Interviewer: How does a binder cover a patch of leucine, isoleucine and valine while also satisfying the acids, tyrosines and backbone groups around it? That is the problem at this site on a JAB domain-containing protein from Sphaerobacteraceae.

The target sequence is: MARDRQNGAPEALNIGAPLYHQMIEHVRSVAPIEGVGLIAFSGSRAVKIYPGTNTEQSTTRYNMDPAEVIAALNEIDRQGWYLGAIFHSHPRSEATPSPTDLRHAYYPDALMVIISLLTDPPTVRAFRVDGEVREVPVRVLPEEGTAATA

The starting minibinder, of 91 residues, is: EEEEREERNTRIREEIMEAVDAEDLRPVLRRLESPEPVFEFFRIDDIARLFPFRRRLRRAGDEESRRAERAITRLIEMILEAAERAEAARR

Structure prediction before any mutation:
Amino acid sequence: MARDRQNGAPEALNIGAPLYHQMIEHVRSVAPIEGVGLIAFSGSRAVKIYPGTNTEQSTTRYNMDPAEVIAALNEIDRQGWYLGAIFHSHPRSEATPSPTDLRHAYYPDALMVIISLLTDPPTVRAFRVDGEVREVPVRVLPEEGTAATA
Amino acid sequence: EEEEREERNTRIREEIMEAVDAEDLRPVLRRLESPEPVFEFFRIDDIARLFPFRRRLRRAGDEESRRAERAITRLIEMILEAAERAEAARR
């Protein structure tokens, strides 16, 4: 039996516009501190954003409050979802993984999503990090009458 | 110094996570039986790795897997307790 969510990080960030904007608004609201959060996936699509509190309170480093991480992962398990992406922001630099970002990327089954606030609108890039760095597409899915997901 | 404490805690974290990756929890079980300092340096990625492993242990169902699952659950609880103490101390 094949499990679509179990073998490595997703090959794209497929995300509906409401969730995409939620992610952007979160990292903007905490700038110039780096924003952080989690994205749950079901199948090949994002289904929920978990905005996080950056316990480093830093413009160049992040770690998310472990209580928030544990609560999110418990829900993701209960729902049958998986952790498909971990996102953070670069308030004053490009959306490219820093050496520090790469040193801490120990969960290759999730995408590293980086949001640069150098521009308006922000630049969002997604990477698979598994011994090497490979960029994957970010696909913002248009909202339709009943929304693509519920 | 504080640098030596941080390096020790990082090494302990790395030892635990290496054991999790190897799916051999004997080192974790030994740490849980010893009154060692709380593990304040666990990061998102470390915590994220614990949940799929715990789920696999639950599916296996044999006695060794059940003991290992309880150890992972206790580790998650200790990380949460450490986070709560650290937050309270910052006030």
């Amino acid at each position: 039996m094949a499990r679509d969510r179990q073998n490595g990080a997703p090959e794209a960030l497929n995300i509906g516009a409401p969730l995409y904007h939620q992610m952007i608004e979160h990292v903007r609201s905490v700038a110039p501190i780096e924003g952080v959060g989690l994205i749950a996936f079901s199948g090949s699509r994002a289904v929920k954003i978990y905005p996080g509190t950056n316990t480093e309170q830093s413009t160049t480093r992040y770690n998310m409050d472990p209580a928030e991480v544990i609560a999110a992962l418990n829900e993701i398990d209960r729902q049958g979802w998986y952790l498909g992406a971990i996102f953070h922001s670069h308030p004053r630099s490009e959306a490219t993984p820093s050496p520090t970002d790469l040193r801490h990327a120990y969960y290759p089954d999730a995408l590293m999503v980086i949001i640069s606030l150098l521009t308006d609108p922000p630049t969002v890039r997604a990477f698979r990090v598994d011994g090497e760095v490979r960029e994957v597409p970010v696909r913002v899915l248009p909202e339709e009458g009943t929304a693509a997901t519920a | 110094e504080e640098e030596e404490r941080e390096e020790r805690n990082t090494r302990i974290r790395e030892e635990i996570m290496e054991a999790v990756d190897a799916e051999d929890l004997r080192p974790v079980l030994r740490r849980l039986e010893s009154p060692e300092p709380v593990f304040e340096f666990f990061r998102i990625d470390d915590i994220a790795r614990l949940f799929p492993f715990r789920r696999r242990l639950r599916r296996a169902g044999d006695e060794e897997s059940r003991r290992a699952e309880r150890a992972i659950t206790r580790l998650i609880e200790m990380i949460l307790e450490a986070a709560e103490r650290a937050e309270a101390a910052r006030r």

Designer: Every structure and binding effect here is computed, and only experiments could confirm them. Each step edits the best design so far and is judged against it.

Interviewer: Is the A48P, E84K variant a poorer binder than the starting design?

Designer: Yes, it is predicted to be far poorer. Binder A48, in helix 3, rests against target Y107, while E84, in helix 4, has no steady partner. The variant cannot be placed reliably. Proline may distort the helix, though the two edits are not separated.

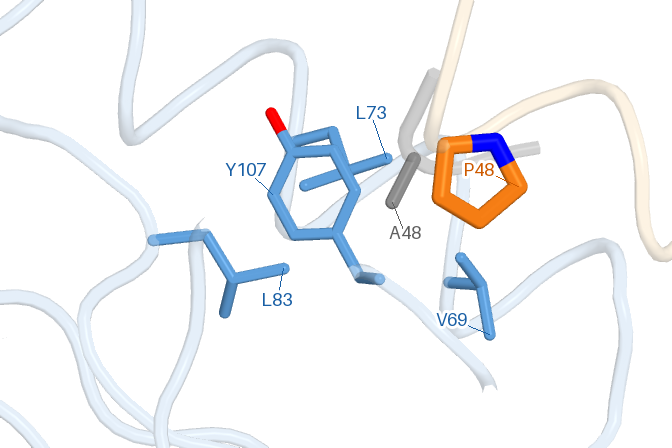
A48P near target L73, L83 and Y107, with the old side chain gray, the new one orange and target residues blue. The close-ups each come from a single predicted structure, whose polar contacts are dashed; only those that persist from model to model count as bonds in the text.

Interviewer: How would you categorise I44L with A48P: affinity-enhancing, reducing or neutral?

Designer: About neutral in the prediction, so neither is kept. Binder I44, in helix 3, touches target Y62, M64 and I86 and makes a backbone hydrogen bond to N63. The variant sits differently, with L44 against target V69, I70 and L73, and P48 against target L83. That rearrangement may be what accommodates the proline.

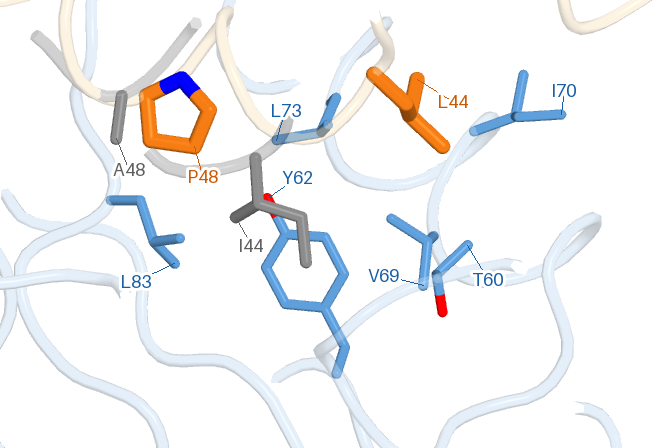
I44L and A48P near target V69, I70, L73 and L83, with the old binder laid onto the new pose.

Interviewer: Where does I47S with I76L belong: stronger binder, weaker binder or no change?

Designer: Weaker, as modelled. Binder I47, in helix 3, lies against target P66 and V69, whereas serine only grazes the hydrophobic patch. Position 76, in helix 4, meets target I70 either way. The pose shifts, and binder D45 and R49 lose packing against target Y106 and Y107 respectively. The small, polar serine seems the likelier cause.

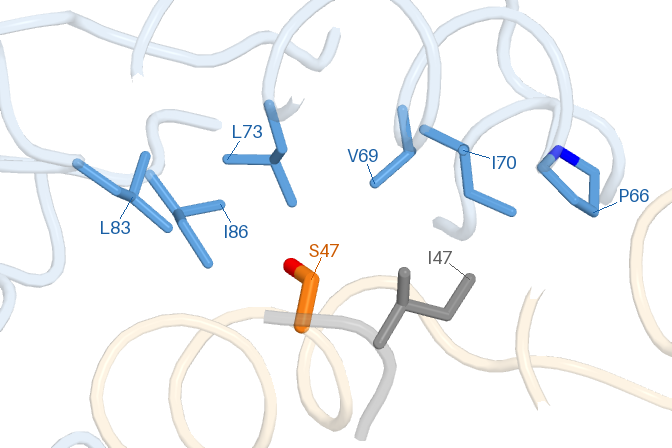
I47S near target P66, V69, L73 and I86.

Interviewer: Does A48P with L80S make a poorer binder?

Designer: Yes, a much poorer one is expected, with no dependable pose. Besides putting proline in helix 3, this removes the helix 4 leucine that covers target A67. Backbone strain and lost nonpolar surface could both contribute.

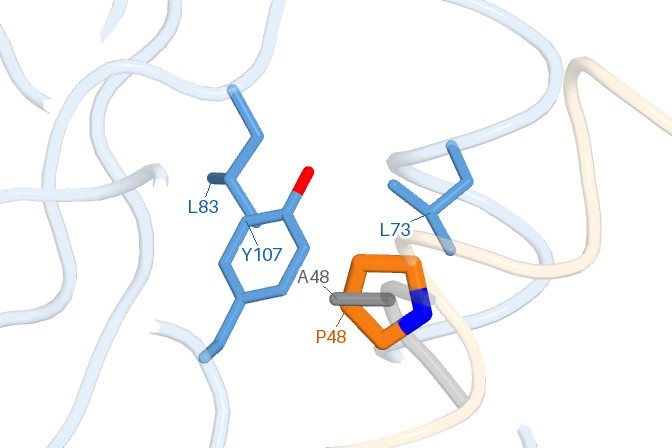
A48P near target L73, L83 and Y107.

Interviewer: Which category fits I44F with F51V?

Designer: Strongly affinity-reducing, by prediction. Binder F51, in helix 3, lies across target L73 and N74, and valine has less reach. Phenylalanine at 44 may meanwhile crowd target M64 and I86. Without a trustworthy structure, both remain inferences.

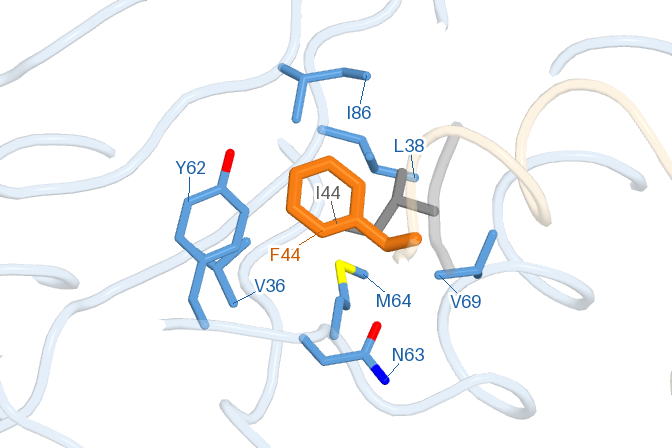
I44F among target L38, Y62, M64 and I86.

Interviewer: How do you sort F51I with R55Y?

Designer: As a weaker predicted binder. R55, in helix 3, loses its salt bridge to target D77. In a different pose, binder I51 meets target P66, V69 and I70, while Y55 touches target L73 and L83 and hydrogen-bonds to the L83 backbone. The new contacts apparently do not repay the old.

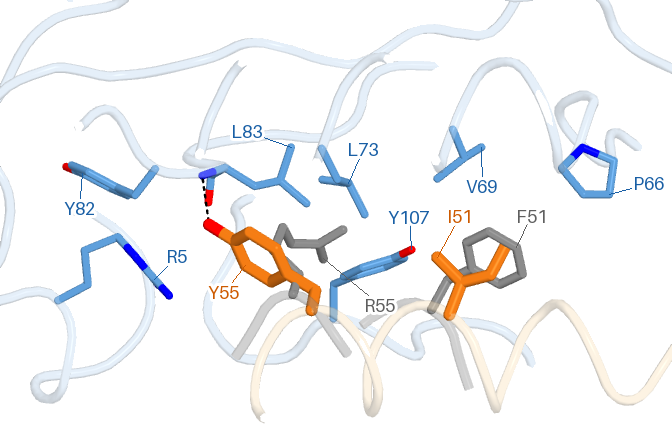
F51I and R55Y near target P66, V69, L73 and L83, with the old binder laid onto the new pose.

Interviewer: Is the R43Q, A48K variant poorer than the best design so far?

Designer: Yes, far poorer as computed, with no settled placement. Binder R43, in the loop before helix 3, hydrogen-bonds to target H104 and the Y62 backbone. Glutamine may not reach as well, and lysine at 48 would bring a long, charged chain close to hydrophobic surface.

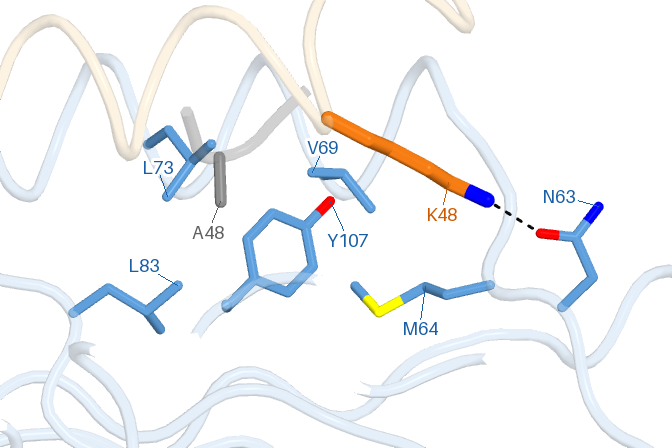
A48K near target V69, L73, L83 and Y107.

Interviewer: Categorise F51L with R54E for me.

Designer: Sharply affinity-reducing in the model, and the new contacts are uncertain. Position 51 loses its ring. Binder R54, also in helix 3, only brushes target N74 and D77, but a glutamate there could repel that aspartate.

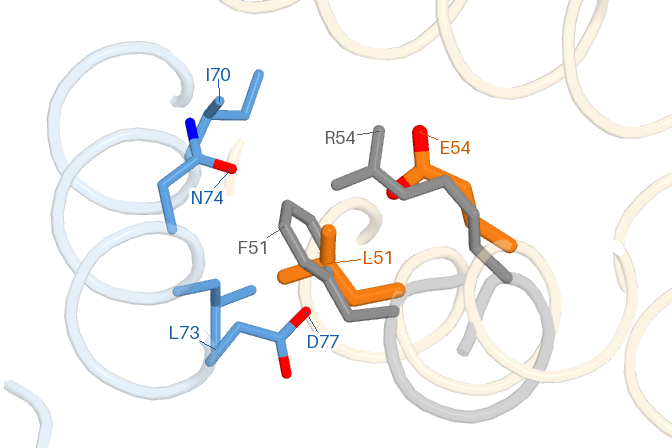
F51L and R54E near target I70, L73, N74 and D77, with the variant laid onto the earlier design's pose.

Interviewer: Stronger, weaker or unchanged for D45E with I47N?

Designer: Predicted to be much weaker, without a reliable pose. Binder D45, in helix 3, hydrogen-bonds to the backbone of target Y106 and Y107. An extra methylene could spoil that geometry, while asparagine at 47 would offer a polar amide to nonpolar target P66 and V69.

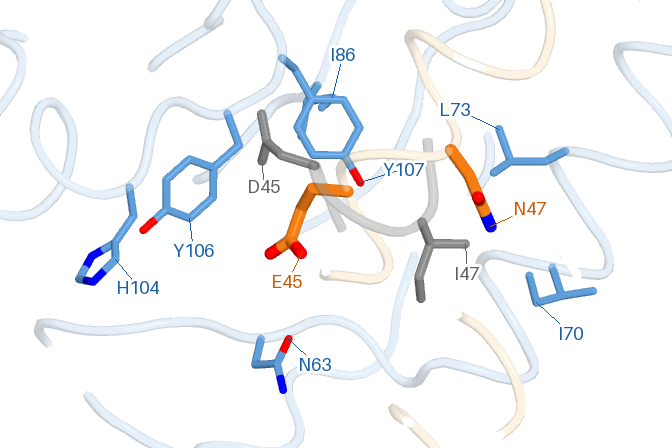
D45E and I47N near target I70, L73, Y106 and Y107.

Interviewer: Is A48M with R49P a poorer binder?

Designer: Yes, it is modelled as poorer. Binder M48 keeps target Y107 and also reaches L73, L83 and I86. But R49, in helix 3, lies along target Y106 and Y107, and proline scarcely meets Y107. Binder I44 also loses target Y62 and I86. Either the methionine's bulk or the proline could be responsible.

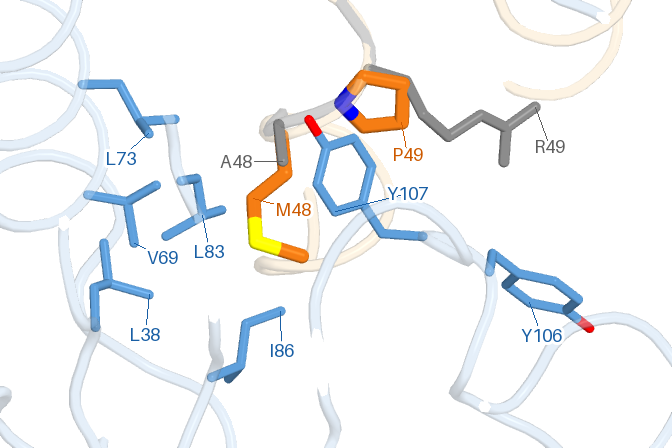
A48M and R49P near target L73, L83, I86, Y106 and Y107.

Interviewer: What is the category for F51Q with R59Q?

Designer: Affinity-reducing, by a large predicted margin, and no clear pose emerges. Binder R59, in helix 3, has no steady target contact, so suspicion falls on trading the ring at 51 for a polar amide beside target L73.

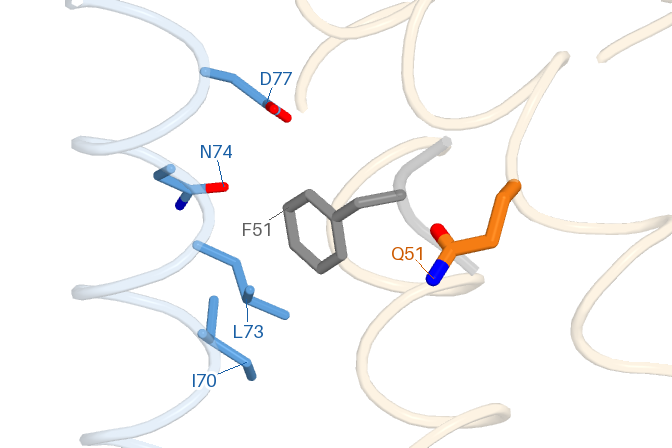
F51Q near target I70, L73, N74 and D77.

Interviewer: Which bin takes A48S with F51L?

Designer: A far weaker binder is expected, again with no credible placement. Both variants containing F51L fare badly, which suggests leucine cannot replace the ring. Still, serine's hydroxyl near target Y107 may carry its own cost. The starting design remains the best design so far.

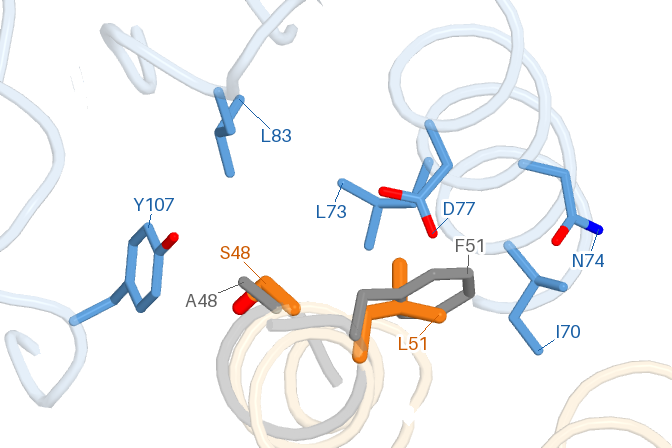
F51L and A48S near target L73, N74, L83 and Y107, with the variant laid onto the earlier design's pose.

Interviewer: Is the R13K, E87R variant a poorer binder?

Designer: No, it is predicted to be better, and both edits carry forward. Binder E87, in helix 4, has no steady partner, whereas R87 forms a salt bridge with target D65. Position 13, in helix 1, makes no steady contact before or after. The new charge pair is the plausible explanation, although it is not tested alone.

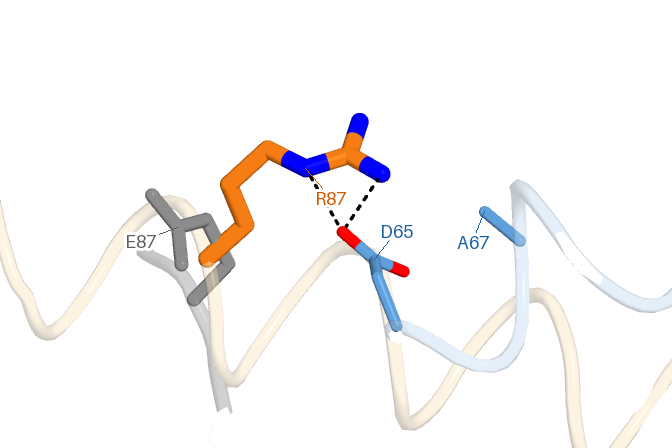
E87R near target D65 and A67.

Interviewer: On that background, how do you categorise R49L with F51M?

Designer: Affinity-reducing, as computed, so both are dropped. Binder L49 still meets target Y106 and Y107. However, F51 now spans target I70, L73 and N74, and methionine retains only L73. Binder I76 and I79 also lose target I70, so thinner coverage of that helix may explain the result.

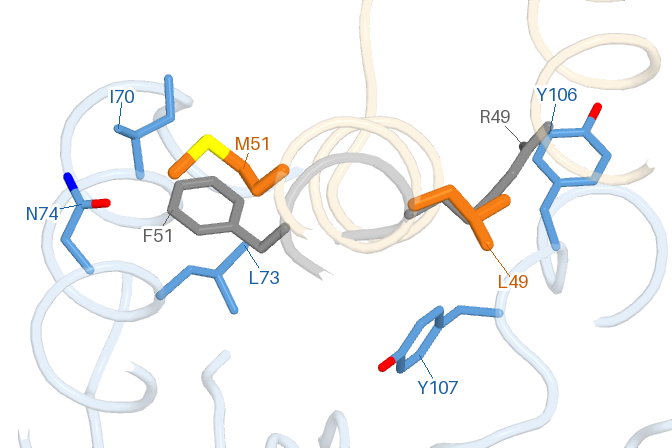
F51M and R49L near target I70, L73, N74, Y106 and Y107.

Interviewer: Where would you sort F42N with I44L?

Designer: As a stronger predicted binder, and both edits are kept. In the binder's loop, F42 only skims target N63 and P66, whereas N42 makes a backbone hydrogen bond to N63, as F42 does in the starting design. Binder L44 preserves the contacts with target N63, M64 and I86 and adds L38. Leucine's branching may suit this hollow, but its earlier pairing with A48P brings no gain, and neither edit here earns sole credit.

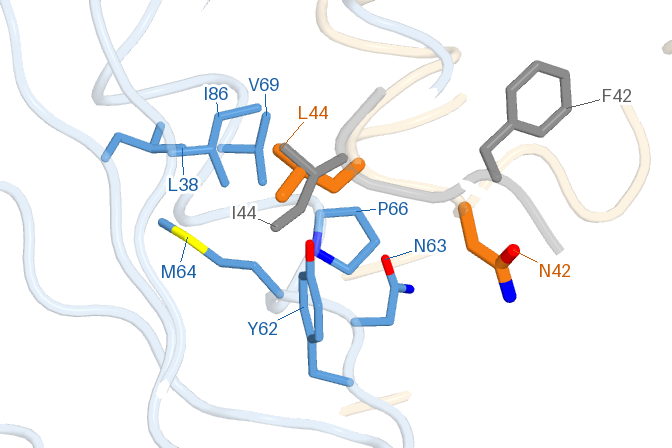
I44L and F42N near target L38, N63, M64 and I86.

Interviewer: Which design is best overall?

Designer: The one carrying R13K, F42N, I44L and E87R. It is predicted to bind better than the start, with a confidently modelled interface.

Its sequence is: EEEEREERNTRIKEEIMEAVDAEDLRPVLRRLESPEPVFEFNRLDDIARLFPFRRRLRRAGDEESRRAERAITRLIEMILEAAERARAARR

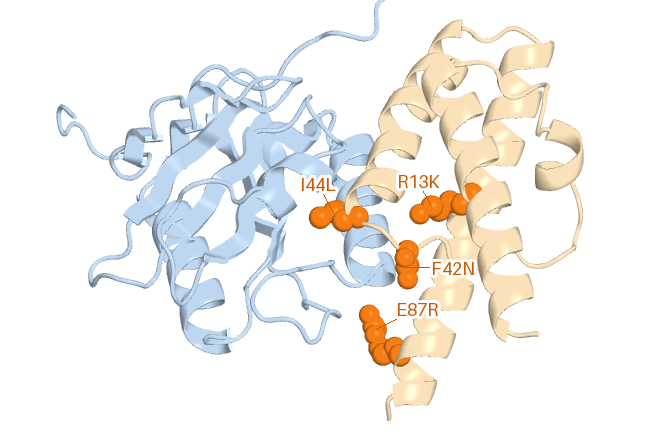
The whole final complex, with the target pale blue, the binder pale orange and side chains that differ from the start as orange spheres.

Interviewer: So what does this target want from a binder?

Designer: The predictions favor a closely fitted hydrophobic centre: leucine at binder 44 against target L38, M64 and I86, isoleucine at 47 against P66 and V69, a small alanine at 48 beside Y107, and phenylalanine at 51 across I70, L73 and N74. Binder I76, I79, L80 and A83 add nonpolar cover over target P66, A67 and I70.

Around that centre, they favor backbone hydrogen bonds from binder 42 and 44 to target N63, a short aspartate at 45 for the target Y106 backbone, and R49 along target Y106 and Y107. Arginines suit the acidic rim: binder R43 pairs with target E56, R54 and R55 with D77, and R87 and R90 with D65.

Because the edits come in pairs, the warnings are tentative. The predictions lean against proline in helix 3, polar residues at 47 or 80, an aromatic ring at 44, an acid facing target D77 and, most consistently, giving up the phenylalanine at 51.